User: An arginine on a short helix marks this site on a CopC domain-containing protein from Stenotrophomonas. The binder is a nanobody, and both chains are numbered sequentially.

Target: MSHSLFRPASLAVLMFGLAAAPWALAHPSLVRSSPAAGATVAPANQIELQFSERVLPRATRIELRMAHGRLQMAIPTASQQVSADGHTLRAGFEAPLSAGEYHLQWRAVGQDSHPITGDYRFTVK

Starting nanobody: DVQLQESGGGLVQAGGSLRLSCAASGSIDSFIIVGWWRQAPGKEREFVARIIGNSETDLADSVKGRFTISIDSAENTLALQMNRLKPEDTAVYYCFAVLDTRYWGQGTQVTVSS

Predicted structure:
Amino acid sequence: MSHSLFRPASLAVLMFGLAAAPWALAHPSLVRSSPAAGATVAPANQIELQFSERVLPRATRIELRMAHGRLQMAIPTASQQVSADGHTLRAGFEAPLSAGEYHLQWRAVGQDSHPITGDYRFTVK
Amino acid sequence: DVQLQESGGGLVQAGGSLRLSCAASGSIDSFIIVGWWRQAPGKEREFVARIIGNSETDLADSVKGRFTISIDSAENTLALQMNRLKPEDTAVYYCFAVLDTRYWGQGTQVTVSS
Repeated sequence: MSHSLFRPASLAVLMFGLAAAPWALAHPSLVRSSPAAGATVAPANQIELQFSERVLPRATRIELRMAHGRLQMAIPTASQQVSADGHTLRAGFEAPLSAGEYHLQWRAVGQDSHPITGDYRFTVK
Repeated sequence: DVQLQESGGGLVQAGGSLRLSCAASGSIDSFIIVGWWRQAPGKEREFVARIIGNSETDLADSVKGRFTISIDSAENTLALQMNRLKPEDTAVYYCFAVLDTRYWGQGTQVTVSS
């Protein structure tokens, strides 16, 4: 019978591996957005991105493009501002976004000057 | 590829001044952020100064009033003017620039003797 052959040293390895991600917290990531990634929404004149960490306002921005046939049309923002707590970027537009398919690209820069980028799509109908 | 090269480091007595320069292989005005970090022996690299969007400047509290950061677009260089140097300013000073990631120079040694 058995077999209690091992004390599992592997538990210590697992615990170390789980605790070894402090560097991942140094990079801002997109926590949520409005419109959400993949969402279909009514026309609005504001987009919000919320980040996991404080971002540098003048280095954190979005670019928005809309599909128009085979082309991607750049949609200018009227404003882009980061909230006082540093976690939310708000982009305003002169008028509600027209119906169509949109591709949003974002760049966020953390307090240590580390840049991260990402993108998502949404639809206005 | 981004290449950064620092110059102007050296040995100086406390209270003295040094001017560091950083040459970039591309246009220095094209970076999102340019600036300086430093690392003393046995310590982590620490922020010194940066220019964001070619206009907004940030300095670490420990150097405010003593250091000035600037871009010379005609020479395509970043500069750090360091005045009233203290022994605790002794470190390797690294130029850095931000585009898709942070790019680092090789570093220049600044040694401040008492």

How do they meet?

Advisor: That arginine is the target's Arg58, which faces CDR2. CDR1 touches the target's Ala59, Arg107 and Ser113, while CDR3 lies along its Asp112 to Pro115 stretch. All structures and outcomes here come from computed predictions, not from measurements of binding. Each trial mutates the nanobody and is compared with the parent sequence, the best design so far.

User: What does Gly53→Ala + Ser55→Asp do in CDR2? Gly53 has no steady contact, and Ser55 hydrogen-bonds to the target's Arg58.

Advisor: The pair comes out ahead in the prediction and enters the parent sequence. Ala53 packs against the target's Arg58, while Asp55 and the binder's Glu56 both form salt bridges to it. The binder's Ile33 also reaches the target's Ala59. Surrounding the arginine with complementary charge and packing probably helps, though this trial cannot divide the credit.

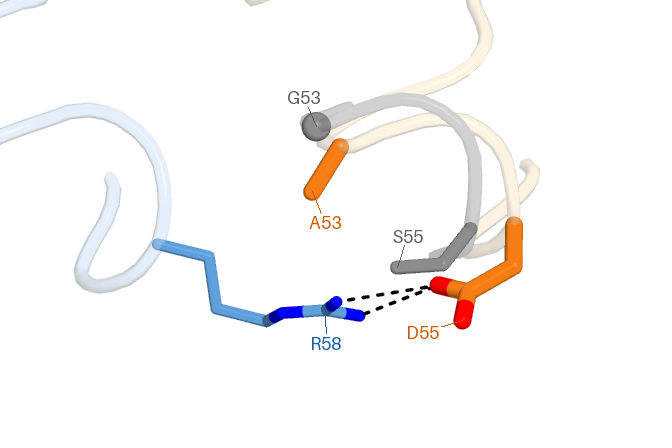
Gly53→Ala + Ser55→Asp beside the target's Arg58, with old side chains gray, new ones orange and target residues blue. Dashes in these pictures mark polar contacts in a single prediction; some don't hold up in repeat predictions, and the text doesn't count them.

User: And Phe96→Leu in CDR3, where the ring rests on the target's Ser113?

Advisor: The two are about level by the score, so Phe96 stays. Leucine only grazes that serine, and the binder's Ile33 and Ala53 lose their contacts with the target's Ala59 and Arg58. A new salt bridge from the binder's Arg102 to the target's Asp112 may compensate.

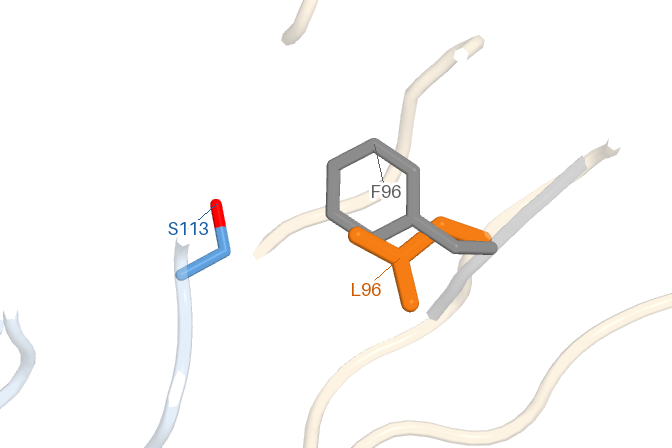
Phe96→Leu near the target's Ser113, with the old binder laid onto the new pose.

User: Val98 in CDR3 sits against the target's Pro115. What about Val98→Trp?

Advisor: It underperforms badly in silico. No reliable pose emerges, so there are no new contacts to read. The indole may be too large for the space valine occupies.

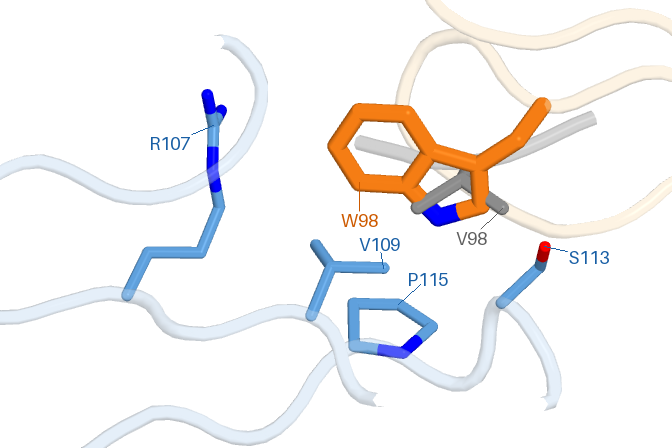
Val98→Trp with the target's Arg107, Val109, Ser113 and Pro115.

User: How does Asp55→His fare, replacing a salt bridge to the target's Arg58?

Advisor: It is expected to reduce affinity. Histidine scarcely reaches the arginine, and the binder's Ile33 and Ala53 lose their packing on the target's helix. A mostly neutral ring is probably a poor substitute for a carboxylate here.

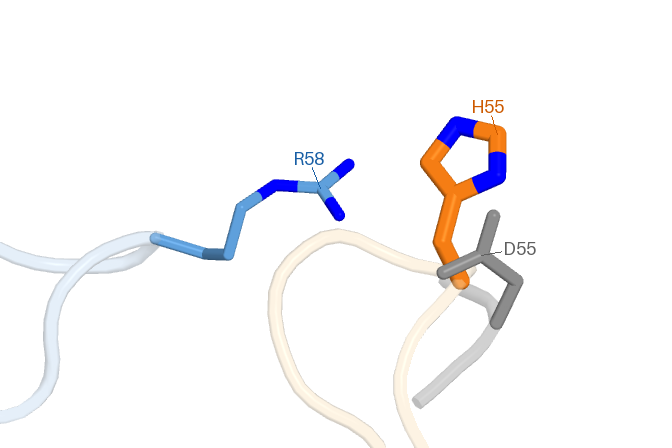
Asp55→His beside the target's Arg58.

User: In CDR1, Ile33 touches the target's Ala59 and Ser113. What happens with Ile33→Phe?

Advisor: It falls far behind in the prediction, and the complex cannot be placed with confidence. Isoleucine spans the target's helix and strand, and that spot may need its compact, branched shape more than extra hydrophobic surface.

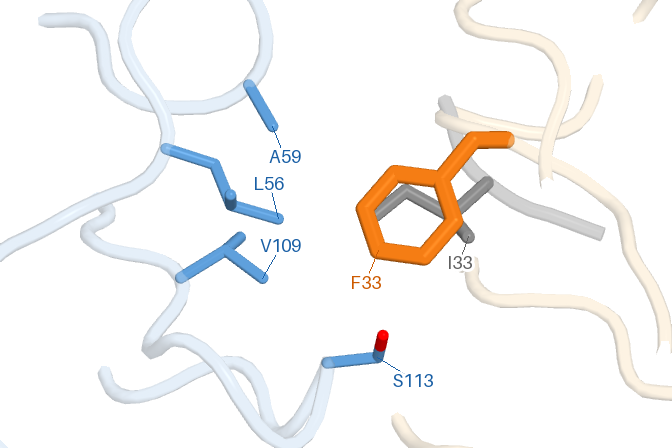
Ile33→Phe among the target's Leu56, Ala59, Val109 and Ser113.

User: What about Glu56→Asp + Val98→Ala? Glu56 pairs with the target's Arg58, and Val98 contacts its Pro115.

Advisor: Together they are greatly inferior by the score. Asp56 keeps the salt bridge and packs against the arginine, and Ala98 still meets the proline. However, the binder's Ile33 and Ala53 lose their helix contacts. Shortening both side chains may loosen the fit, but neither can be blamed individually.

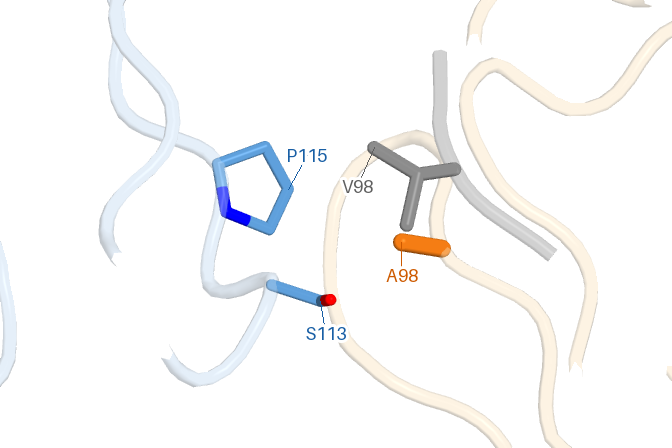
Val98→Ala, one of the two mutations, with the target's Ser113 and Pro115.

User: Asp100 in CDR3 lies against the target's Thr117. Does Asp100→Glu matter?

Advisor: Predicted affinity is essentially unchanged, and the parent sequence keeps aspartate. Glutamate gives up the threonine contact and just brushes the target's Pro115. This position seems to tolerate either length of acid.

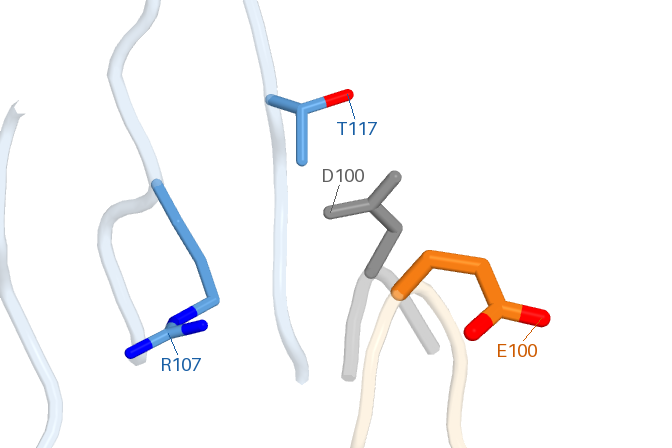
Asp100→Glu near the target's Arg107 and Thr117.

User: And Asp55→Gln, at the salt bridge with the target's Arg58?

Advisor: Glutamine underperforms in silico. It hydrogen-bonds to the arginine, while the binder's Ala53 loses its contact there. A neutral hydrogen bond apparently does not replace the charge pair.

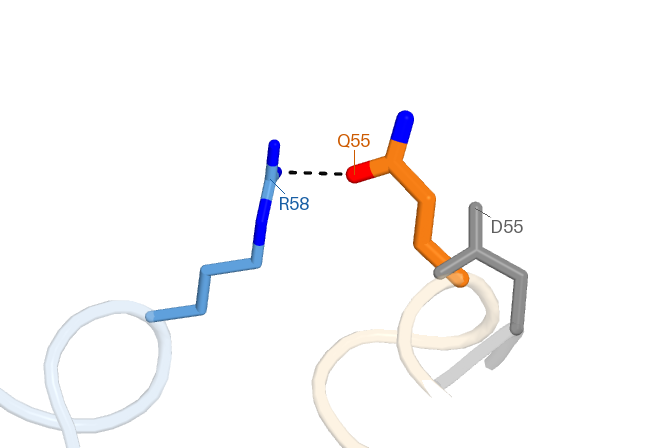
Asp55→Gln beside the target's Arg58.

User: Ile52 in CDR2 packs against that same arginine. What does Ile52→Thr do?

Advisor: A large reduction in affinity is expected, and the prediction yields no dependable pose. Threonine keeps the branching but is smaller and more polar. Arginine has a hydrocarbon stem as well as a charged tip, and isoleucine probably covers that stem better.

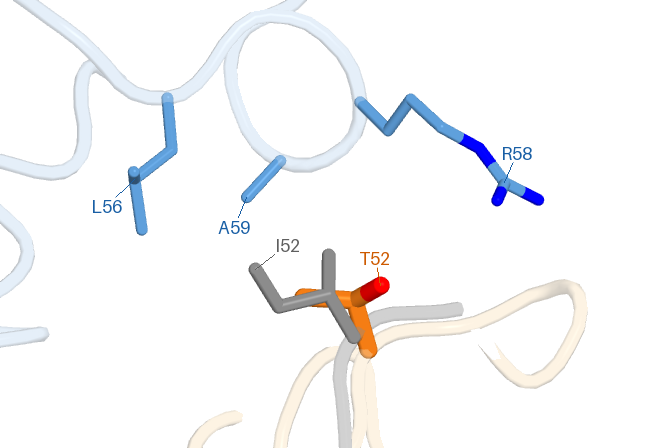
Ile52→Thr laid onto the earlier design's pose, with the target's Leu56, Arg58 and Ala59.

User: Next door, Ala53 also leans on the target's Arg58. How about Ala53→Pro?

Advisor: Proline is far inferior by the score. It makes no lasting target contact, although the binder's Asp55 gains packing against the arginine. Proline restricts the backbone and removes an amide hydrogen, which may distort this CDR2 turn.

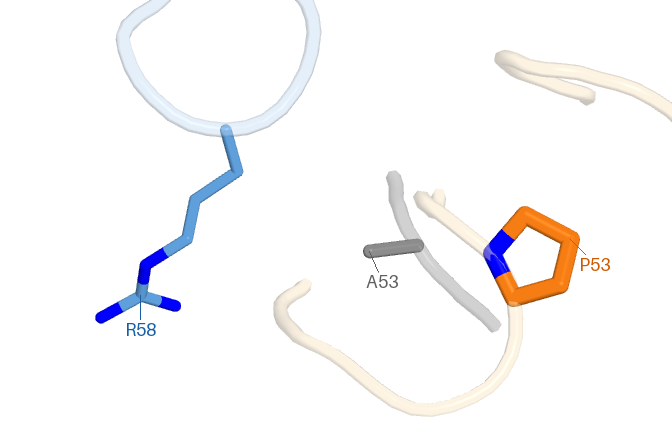
Ala53→Pro near the target's Arg58.

User: Take Ile33→Leu + Asp55→Trp. Ile33 touches the target's Ala59 and Ser113, and Asp55 pairs with its Arg58.

Advisor: This combination comes out far behind in the prediction. Leu33 retains only the serine contact, Trp55 finds no steady partner, and the binder's Ala53 leaves the arginine. Losing the acid probably contributes, as in the single mutations at 55, but leucine's share is unknown.

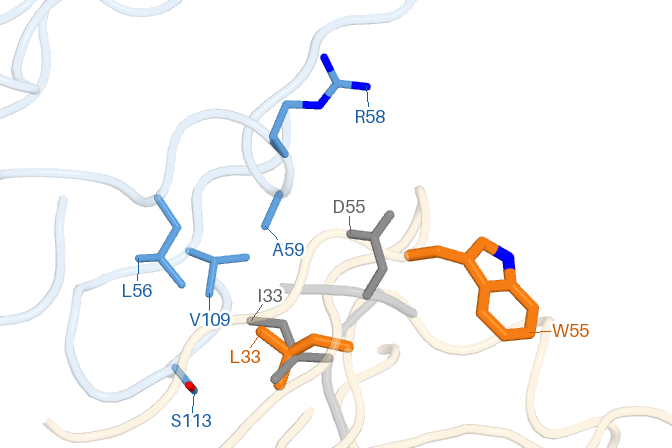
Ile33→Leu + Asp55→Trp with the target's Leu56, Arg58, Ala59, Val109 and Ser113.

User: What does Val98→Leu do to the contact with the target's Pro115?

Advisor: The variant is inferior by the score. Leucine keeps that contact and adds the target's Val109, but the binder's Arg102 loses its hydrogen bond to the backbone of the target's Asp112. The longer side chain may nudge CDR3 out of place, outweighing the added packing.

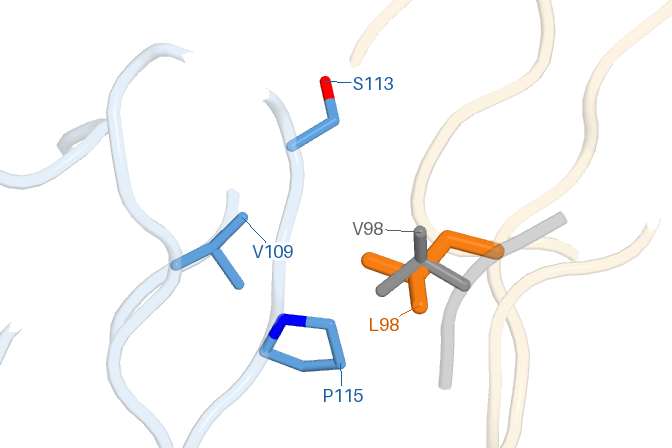
Val98→Leu with the target's Val109, Ser113 and Pro115.

User: And Val98→His, against the same proline?

Advisor: Histidine is expected to reduce affinity sharply, with no trustworthy pose to inspect. Taken with tryptophan and leucine, it suggests a snug, nonpolar space that takes poorly to anything larger than valine.

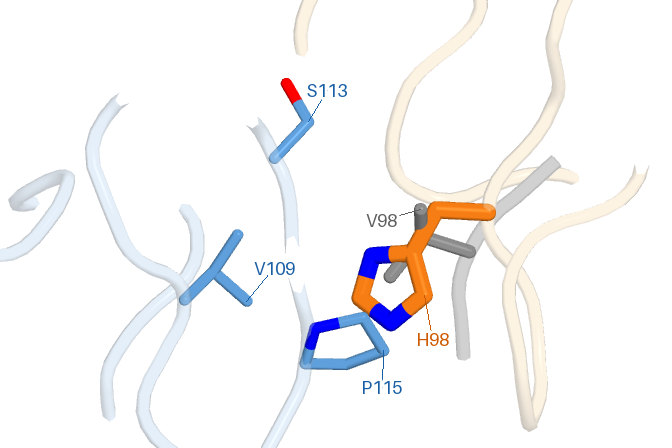
Val98→His with the target's Val109, Ser113 and Pro115.

User: Asp55→Arg reverses the charge of a residue paired with the target's Arg58. What is the result?

Advisor: It comes out behind in the prediction. The two arginines sit close together, and the binder loses both Glu56's salt bridge and Ala53's packing. Repulsion is plausible, but neutral replacements also trail aspartate, so the missing negative charge may be the common cause.

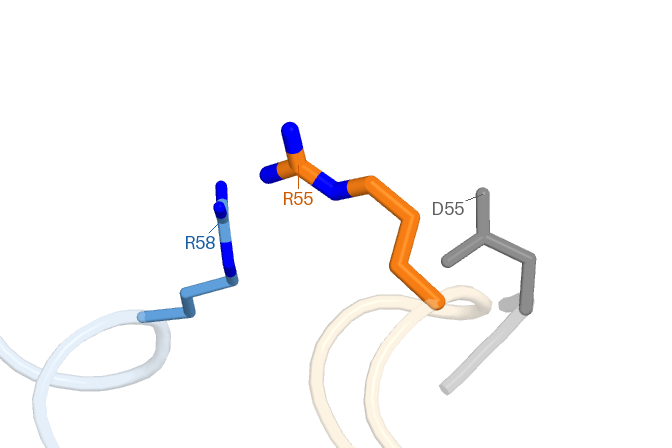
Asp55→Arg beside the target's Arg58.

User: Thr101 in CDR3 only skims the target's Pro115. What about Thr101→Leu?

Advisor: Leucine outperforms threonine in silico and joins the parent sequence. It too only skims the proline, so the contacts do not explain the gain. An effect on the loop's shape is possible.

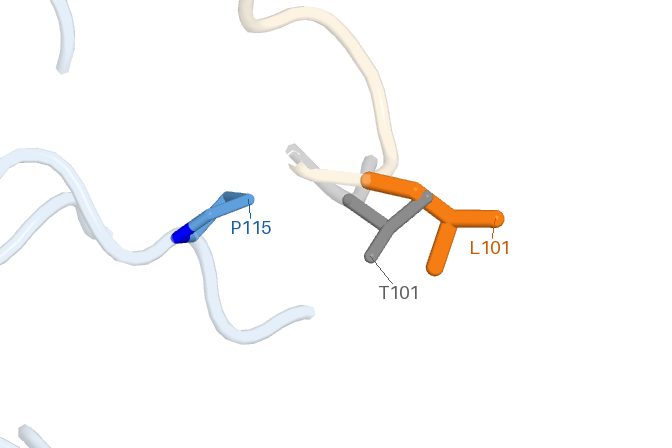
Thr101→Leu near the target's Pro115.

User: How does Ile32→Glu + Arg102→Tyr fare? Ile32 in CDR1 touches the target's Ala59 and Arg107. Arg102 in CDR3 hydrogen-bonds to the target's Asp112 backbone and lies along its Ser113, His114 and Pro115.

Advisor: The pair underperforms by a wide margin in silico, and the pose shifts. Glu32 still touches the target's Ala59 and forms salt bridges with its Arg61 and Arg107, while the binder's Leu99 gains a backbone hydrogen bond to that Arg107. Tyr102 keeps the packing but lacks the bond to the target's Asp112. The new polar contacts may not repay the disturbed fit, though the two mutations' effects cannot be separated.

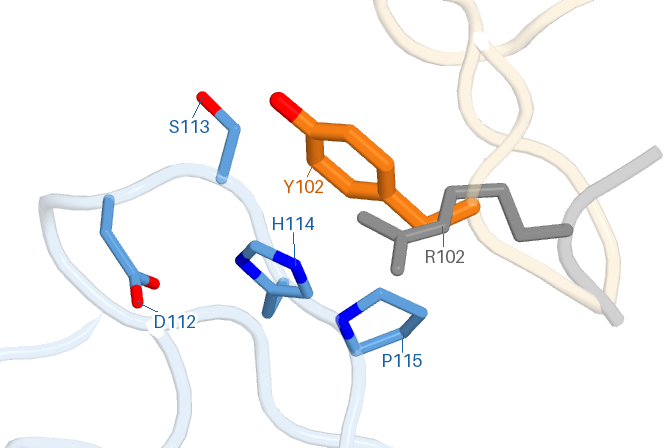
Arg102→Tyr, one of the two mutations, with the target's Asp112, Ser113, His114 and Pro115.

User: And Asp55→Gly + Arg102→Asp? The old residues hold the target's Arg58 and its Asp112 to Pro115 stretch, respectively.

Advisor: By the score this is much inferior, and no convincing pose is found. Glycine cannot form the salt bridge, and an acid at 102 could repel the target's Asp112. Either or both may be responsible.

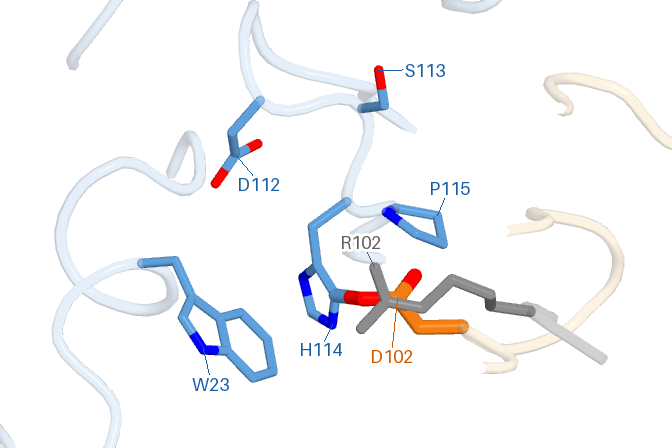
Arg102→Asp, one of the two mutations, with the target's Trp23, Asp112, Ser113, His114 and Pro115.

User: Leu99 in CDR3 makes only glancing contact with the target's Arg107 and Pro115. What does Leu99→Thr do?

Advisor: It is expected to enhance affinity and is carried forward. Threonine's own contacts are just as faint, but the binder's Asp100 gains a salt bridge to the target's Arg107 and packing on its Thr117. The binder's Glu56 also packs against the target's Arg58. The benefit is probably indirect, through the way the loop presents its neighboring acid.

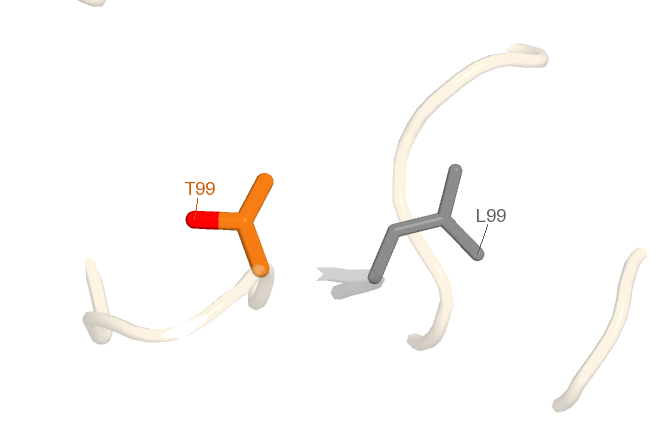
Leu99→Thr, with no target residue close enough to be drawn.

User: Which design is best overall?

Advisor: The one carrying Gly53→Ala + Ser55→Asp + Leu99→Thr + Thr101→Leu. It comes out far ahead of the start in the prediction, with a confidently modelled interface.

Its sequence: DVQLQESGGGLVQAGGSLRLSCAASGSIDSFIIVGWWRQAPGKEREFVARIIANDETDLADSVKGRFTISIDSAENTLALQMNRLKPEDTAVYYCFAVTDLRYWGQGTQVTVSS

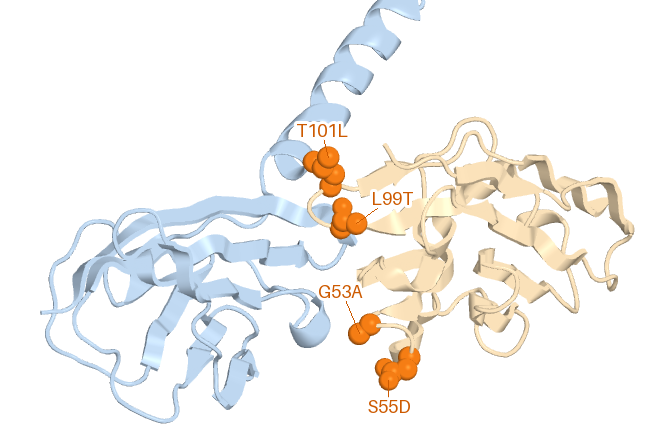
The whole final complex, with the target pale blue, the binder pale orange and side chains that differ from the start as orange spheres.

User: What does this target want from a binder?

Advisor: The predictions favor surrounding the target's Arg58 with acids at binder positions 55 and 56, and with nonpolar packing from Ile52 and Ala53. They also favor compact, branched side chains at binder positions 33 and 98: isoleucine against the target's Ala59 and Ser113, and valine against its Ser113 and Pro115.

The binder's Arg102 grips the target's Asp112 to Pro115 stretch, and its Ile32 covers the target's Ala59 and Arg107, although both are changed only in pairs. The binder's Trp37 and Arg50 also contribute contacts, to the target's Asp112 and to its Leu56, Gln111 and Ser113 respectively, but remain untested. In CDR3, the predictions accept phenylalanine or leucine at 96 and either acid at 100, and prefer threonine at 99 and leucine at 101 despite little direct contact.

They disfavor a ring at 33, larger side chains at 98, threonine at 52, proline at 53 and loss of the negative charge at 55.